The starting design was a 119-residue nanobody, modelled against a bacterial DUF2325 domain-containing protein.

Target sequence: MSIVIIGGHDRMVCEYKRICKNYNCKAKIFTQMPNNLGKQIGKPDLLVLFTNTVSHKMIQCALANLDSNKAELIRCHQSSGTALKKILDCKFSNSK

Starting nanobody: QVQLVESGGGLVQAGGSLRLSCTASGRTHSLSLMAWFRQAPGKEREFLATVFLEDDETYYMDSVKGRFTISRDKGKNTVYLQMDSLKPEDTAVYYCTALDDERRGWSYWGQGTQVTVSS

Predicted structure:
Amino acid sequence: MSIVIIGGHDRMVCEYKRICKNYNCKAKIFTQMPNNLGKQIGKPDLLVLFTNTVSHKMIQCALANLDSNKAELIRCHQSSGTALKKILDCKFSNSK
Amino acid sequence: QVQLVESGGGLVQAGGSLRLSCTASGRTHSLSLMAWFRQAPGKEREFLATVFLEDDETYYMDSVKGRFTISRDKGKNTVYLQMDSLKPEDTAVYYCTALDDERRGWSYWGQGTQVTVSS
Repeated sequence: MSIVIIGGHDRMVCEYKRICKNYNCKAKIFTQMPNNLGKQIGKPDLLVLFTNTVSHKMIQCALANLDSNKAELIRCHQSSGTALKKILDCKFSNSK
Repeated sequence: QVQLVESGGGLVQAGGSLRLSCTASGRTHSLSLMAWFRQAPGKEREFLATVFLEDDETYYMDSVKGRFTISRDKGKNTVYLQMDSLKPEDTAVYYCTALDDERRGWSYWGQGTQVTVSS
């Protein structure tokens, strides 16, 4: 399962990767606007927007590419490790 | 389950204005955001603007920022796109779309409304 995370804090990048690895997920994390973000997003299974820390330009790019990659979009107003764990727990919880 | 109907398209001279409307009906309570795209002949569909329904937060592409305004009627399931200072390059079919929390990608699309800007 592949995840793209847009936003968050630079100091949290290693923690975000560690959390995703614990759920057997490959993560790409963009805390600042890179060259050609739209192409670098690729076709992830999950696109997470940490809207408390993301720029409008990064959100614009993520939304513009959502149709072509058909990722599941999750907007989260918090960018903590706990918030990311809750998102992943919801995605990997057993359906009853 | 959700139907989107666009209206307000037409022919306008360069420099003119149009207001597009999109009304959602059906099971709309699970929608998280609504947006406008456009597609010019021979081009890929282009994202323009969105509004998040929870808090009315809006985002615009730089190409239309300052000329286009997305808004909505909170009492209705209606989203508007006010288009000012129109240019011939804005000629396209304009599509309303919505994202459902329970679906992947942009979940529902309208049939589109034609906007033609003459020079």

Residues are numbered sequentially along each chain, not by an antibody scheme. The binder's Phe47, Thr50 and Phe52 gathered around the target's helical Leu63, while Glu54, Asp55 and Glu57 of CDR2 formed salt bridges with Arg75 on a target strand. Binder residues 59 to 62 lay along the target helix from His56 to Gln60, and CDR3 reached the target's Asp45 and the stretch from Leu66 to Leu73.

Every structure and effect described here was computed, with outcomes reflecting how the predicted interface was rated, and nothing was measured. Throughout, edited residues belong to the binder and their contact partners to the target.

The first trial, Leu33Phe/Ser107Asp, changed a CDR1 leucine that grazed Leu63 and Leu73 and a CDR3 serine with no regular partner. The pair was predicted to weaken binding greatly. The variant could not be placed reliably, so the contacts offered no explanation.

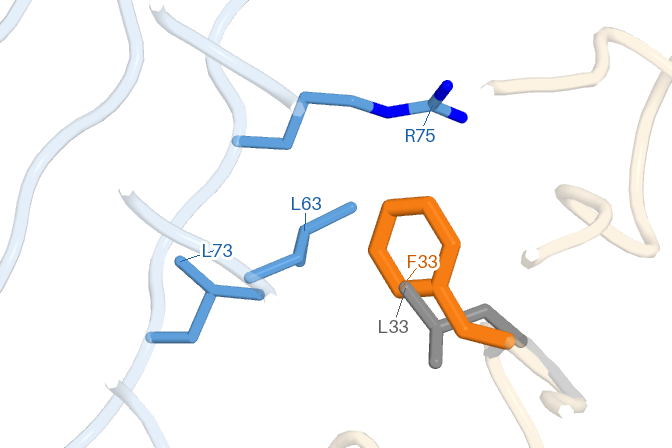
Leu33Phe is overlaid on the earlier pose, with the old side chain gray, the new one orange and target Leu63, Leu73 and Arg75 blue. In every panel, a dashed line is a polar contact in that particular model; the text follows the consensus of the predictions, so the two can differ.

In Tyr59His/Gly105Thr, the tyrosine had rested on His56 and Ile59, and the glycine had made a backbone-to-backbone hydrogen bond with Ala71. With these edits the complex was expected to be far less stable. No dependable pose emerged. Histidine offers less nonpolar surface, and threonine restricts the backbone, so either could have been responsible.

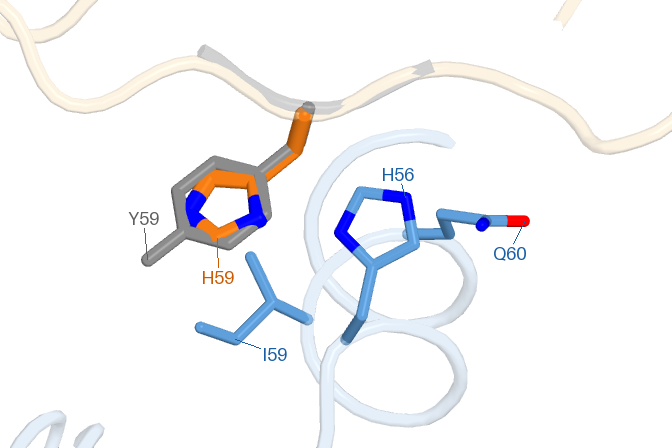
Tyr59His is shown with target His56, Ile59 and Gln60.

Asp55Glu/Tyr59Gln lengthened an acid paired with Arg75 and replaced the same ring over His56 and Ile59. The starting design remained much the better predicted binder. The variant's position was uncertain. Its charge was preserved, but the longer acid may have fitted poorly, or glutamine may have been a poor substitute for aromatic packing.

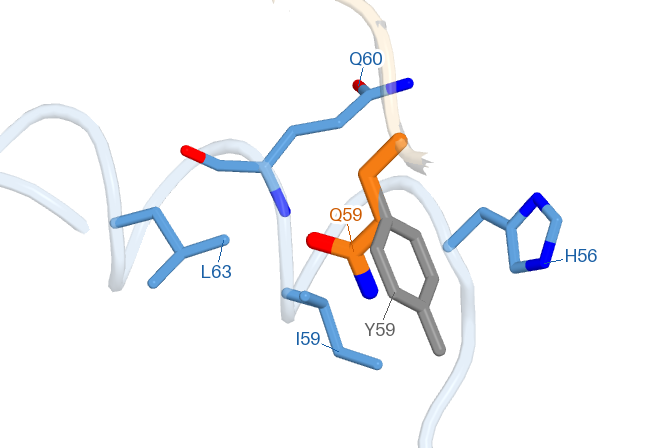
Tyr59Gln is overlaid on the earlier pose beside target His56, Ile59, Gln60 and Leu63.

The next trial was Phe52Leu/Asp55Gln/Arg104Val. Phe52 had lain against Leu63 and Arg75, Asp55 had paired with Arg75, and Arg104 had hydrogen-bonded to the Asp45 backbone while leaning on Glu72. Predicted affinity fell steeply, and no clear binding mode survived. A ring and two charges had gone together, leaving their separate costs unknown.

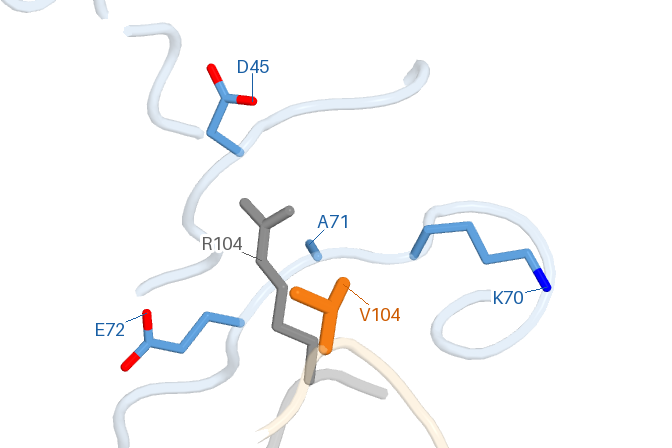
Arg104Val is shown with target Asp45, Lys70, Ala71 and Glu72.

Leu99Ala/Glu102Gly shortened two CDR3 residues, a leucine that sat on Leu73 and a glutamate without a lasting contact. These edits strengthened predicted binding, and the variant became the running best. Ala99 had no regular partner, but the binder's Leu33 and Phe52 now settled against Leu73, and Gly102 brushed Glu72. Less bulk may have let neighbours close in, while losing an acid may have eased the approach to Glu72.

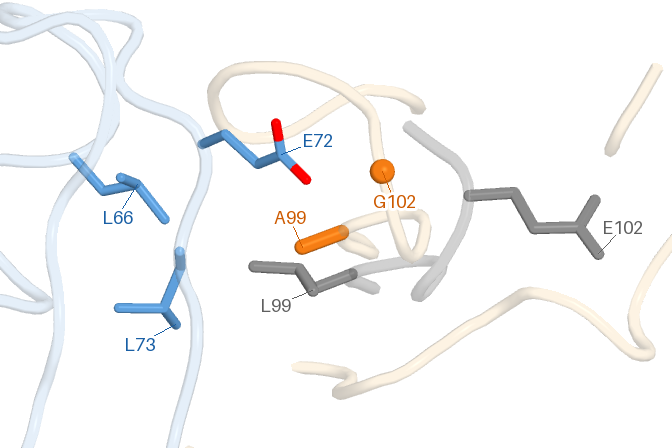
Leu99Ala/Glu102Gly is shown with target Leu66, Glu72 and Leu73.

On this new background came Tyr59Trp/Arg103Met/Arg104Tyr. Tyr59 now covered Leu63 as well as His56 and Ile59, Arg103 skimmed Glu72, and Arg104 lay against Asp45 and Ala71, forming a salt bridge with the former. The modelled complex was much less stable, with no trustworthy pose. Tyrosine could not reproduce the salt bridge, and tryptophan may have crowded the helix.

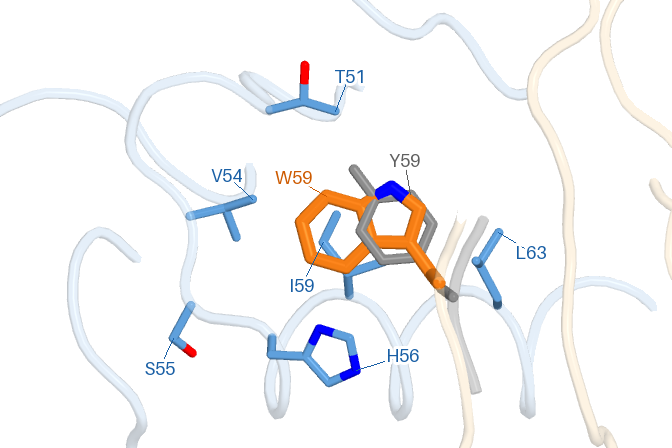
Tyr59Trp is shown with target Thr51, His56, Ile59 and Leu63.

Leu33Tyr/Arg104Ile replaced the leucine on Leu73 and the arginine paired with Asp45. The running best was predicted to bind far better than this variant, whose placement was unresolved. Suspicion fell on Arg104, since every design lacking it had fared badly, although it had never been edited alone.

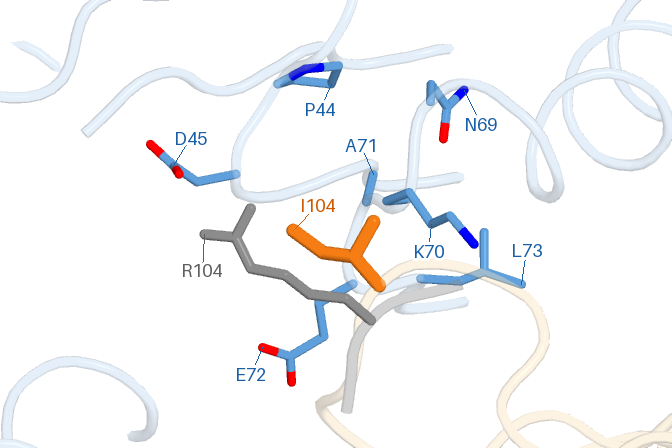
Arg104Ile is overlaid on the earlier pose near target Pro44, Asp45, Lys70, Ala71 and Glu72.

Gly102Ser added a small polar side chain where glycine had brushed Glu72. Predicted affinity was plainly lower. Ser102 held no regular contact, and although the binder's Trp106 gained a hydrogen bond to the Leu63 backbone, the binder's Arg45 lost its salt bridge with Asp67. Such distant changes suggested that glycine helped set the shape of the loop.

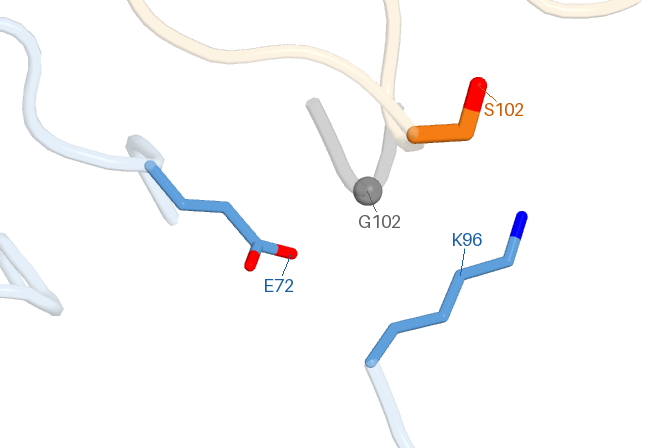
Gly102Ser is shown with target Glu72 and Lys96.

Arg104Glu/Gly105His reversed the charge facing Asp45 and enlarged the glycine bonded to Ala71. The edits sharply weakened predicted binding, leaving no credible arrangement of the two chains. Glutamate would probably repel Asp45, and histidine could obstruct the close approach of the backbones.

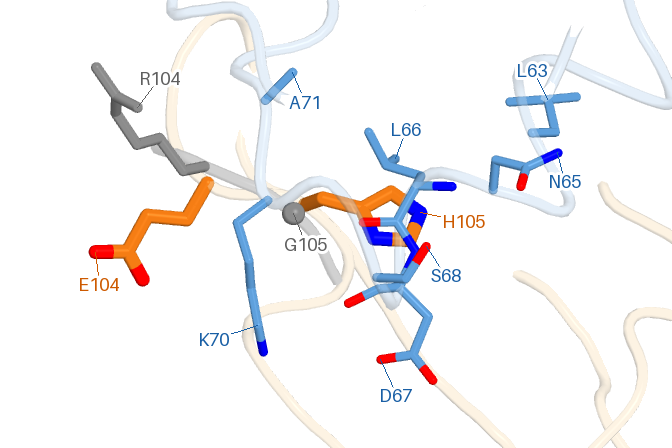
Arg104Glu/Gly105His is overlaid on the earlier pose near target Leu66, Asp67, Lys70 and Ala71.

Glu57Pro/Tyr59Phe/Gly102Ile altered an acid paired with Arg75, the ring over His56, Ile59 and Leu63, and the glycine beside Glu72. A far less stable complex was expected, and its geometry remained uncertain. Proline removed a charge and, like isoleucine, constrained the backbone, so the result said little about the missing tyrosine hydroxyl.

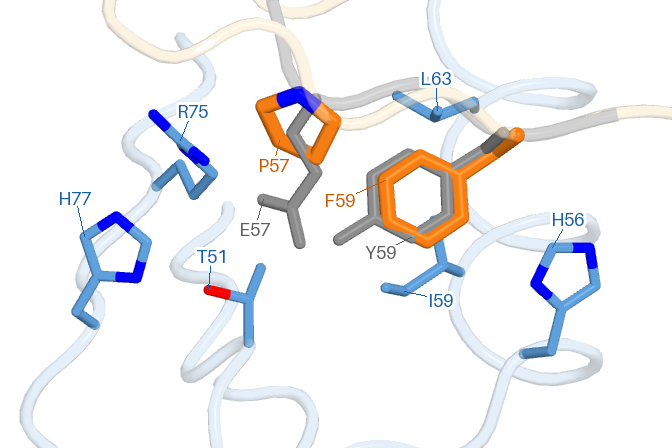
Tyr59Phe and Glu57Pro are shown with target His56, Ile59, Leu63 and Arg75.

Leu33Phe/Gly102Glu/Ser107Asp changed the leucine on Leu73, the glycine near Glu72 and the unengaged serine. The running best stayed far ahead as a predicted binder. The variant found no convincing position. Its added acids may have been unwelcome near the target's Asp67 and Glu72, though the ring's contribution could not be separated.

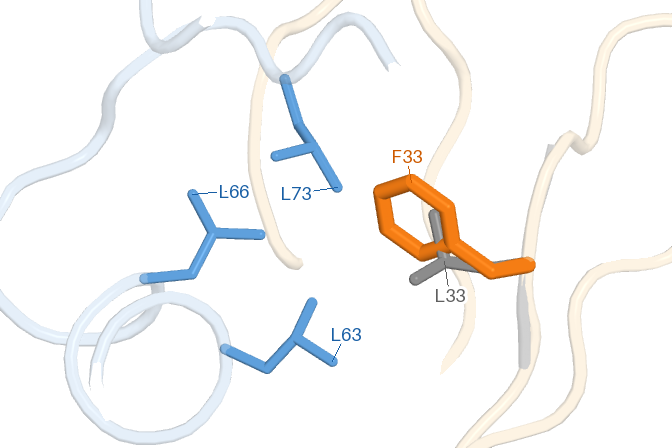
Leu33Phe is overlaid on the earlier pose beside target Leu63, Leu66 and Leu73.

In Leu33Tyr/Asp100Ala/Arg103Glu, the leucine had rested on Leu73, the aspartate had lacked a steady partner, and the arginine had skimmed Glu72. Predicted affinity improved, and all three edits were carried forward. Tyr33 spanned Leu66 and Leu73, Ala100 stayed unengaged, and Glu103 still only skimmed Glu72. The binder's Glu54 lost its bridge to Arg75, and Tyr59 left His56. Broader nonpolar packing might have compensated, but no edit was isolated. Evidently tyrosine could be accommodated here, which pointed again to Arg104Ile in the earlier pairing.

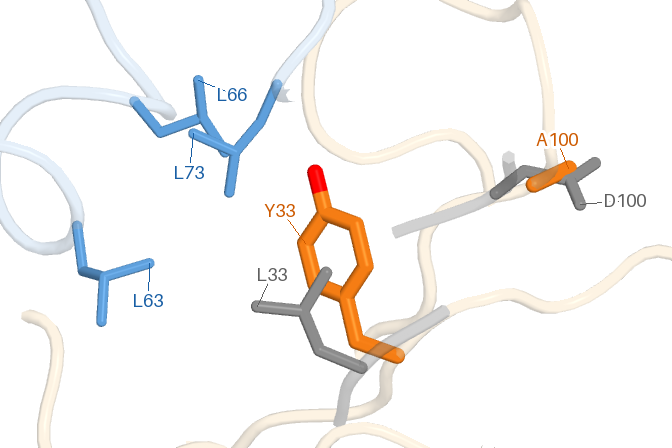
Leu33Tyr and Asp100Ala are shown with target Leu63, Leu66 and Leu73.

Ser32Val/Tyr33Ala/Ser107Ala replaced that ring over Leu66 and Leu73, along with two serines lacking regular contacts. The edits strengthened predicted binding and gave a new running best. Ala33 merely grazed Leu73, while Val32 and Ala107 stayed unengaged. The binder's Phe52 regained Leu63, Glu54 regained Arg75 and Tyr59 regained His56, whereas its Phe37 and Trp109 left Asp67 and its Met61 left Ala64. The nanobody seemed to have shifted in favor of CDR2, and a large residue at position 33 was apparently dispensable.

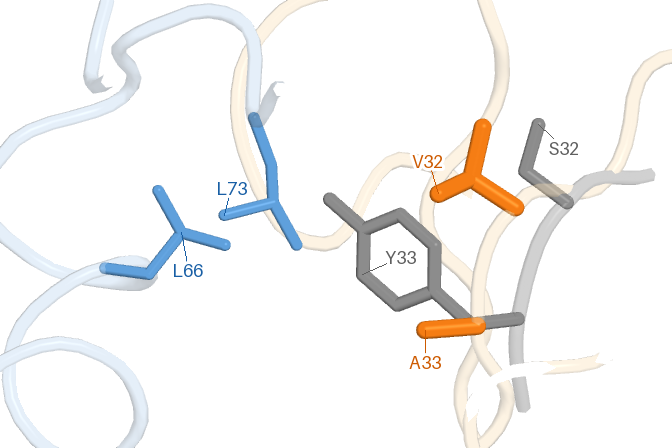
Tyr33Ala and Ser32Val are shown with target Leu66 and Leu73.

Glu54Pro/Asp55Tyr/Gly105Trp removed two acids paired with Arg75, of which Asp55 also hydrogen-bonded to His77, and the glycine bonded to Ala71. The computed complex was far less stable and had no well-defined pose. Lost charge pairing and an indole ring forced against the target loop were both plausible causes.

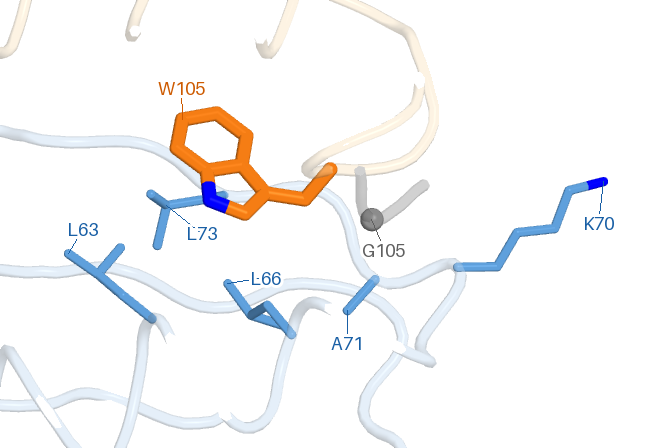
Gly105Trp is shown with target Leu63, Leu66, Lys70, Ala71 and Leu73.

Asp101Ala removed a CDR3 carboxylate that formed a salt bridge with Lys91 but also lay close to the like charge of Glu72. The variant was predicted to outperform the running best and replaced it. Ala101 touched Glu72 only lightly. Because this edit stood alone, the gain was its own, and relief of repulsion probably outweighed the lost bridge.

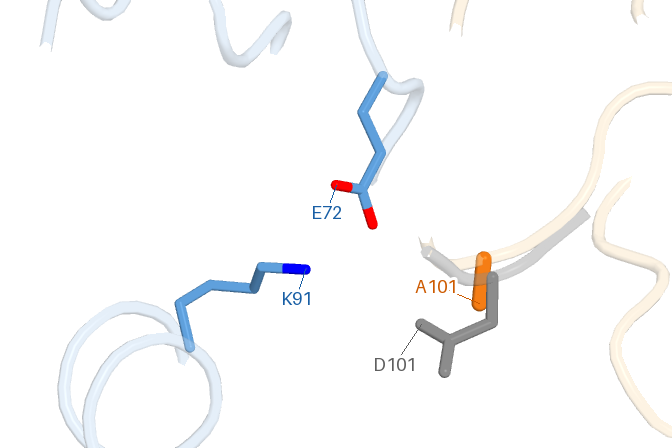
Asp101Ala is shown with target Glu72 and Lys91.

Ala101Arg/Glu103Arg/Trp106Tyr changed two residues that brushed Glu72, with Glu103 also grazing Ala71, and a tryptophan that covered Leu63, Leu66 and Asp67 while hydrogen-bonding to the Leu63 backbone. Predicted affinity dropped heavily, and the variant could not be positioned with confidence. Arginine had been tolerated at 103 before, so the loss of the indole or the added bulk at 101 seemed likelier causes.

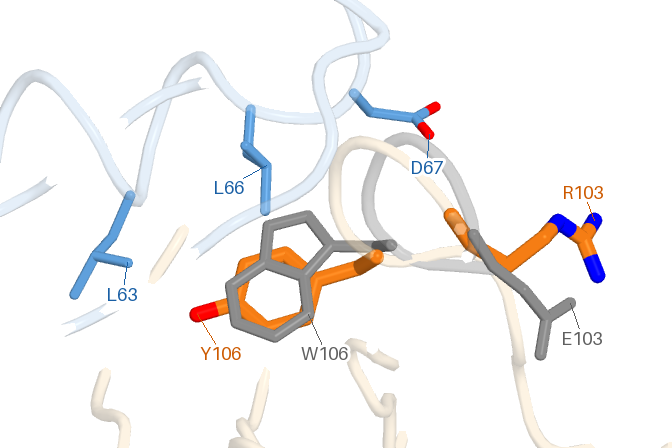
Trp106Tyr and Glu103Arg are overlaid on the earlier pose with target Leu63, Leu66 and Asp67.

The best design overall was therefore the one completed by Asp101Ala. It carried Ser32Val/Leu33Ala/Leu99Ala/Asp100Ala/Asp101Ala/Glu102Gly/Arg103Glu/Ser107Ala, had a confidently modelled interface, and was predicted to bind far better than the start.

Final nanobody: QVQLVESGGGLVQAGGSLRLSCTASGRTHSLVAMAWFRQAPGKEREFLATVFLEDDETYYMDSVKGRFTISRDKGKNTVYLQMDSLKPEDTAVYYCTAAAAGERGWAYWGQGTQVTVSS

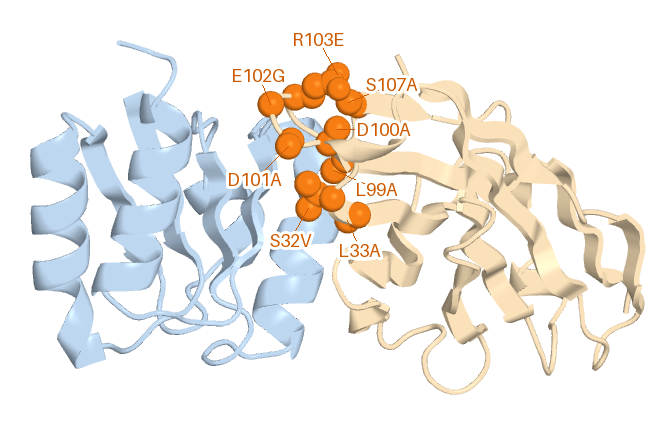
The final complex is shown with the target pale blue, the binder pale orange and the side chains that differ from the start as orange spheres.

The predictions favored a binder that covered the target's Leu63 with Phe47, Thr50, Phe52 and Trp106, and laid the aromatic Tyr59 over His56 and Ile59. They favored acids at binder positions 54, 55 and 57 around the target's Arg75, with Asp62 facing its Lys57. In CDR3, Arg104 supplied a long, positive side chain for the target's Asp45 and the backbone of Pro44 and Lys70, while Gly105 allowed a close approach to Ala71. Replacements at binder positions 52, 54, 55, 57, 59 and 104 to 106 appeared only in poorly rated combinations, so they are best avoided, although their individual costs remain uncertain.

Around these anchors, the predictions favored small, uncharged residues, with alanine at 33 and 99 to 101 and glycine at 102. Single edits supported this only at 101 and 102, where an aspartate close to the target's Glu72 and even a serine in place of the glycine, respectively, were expected to cost affinity.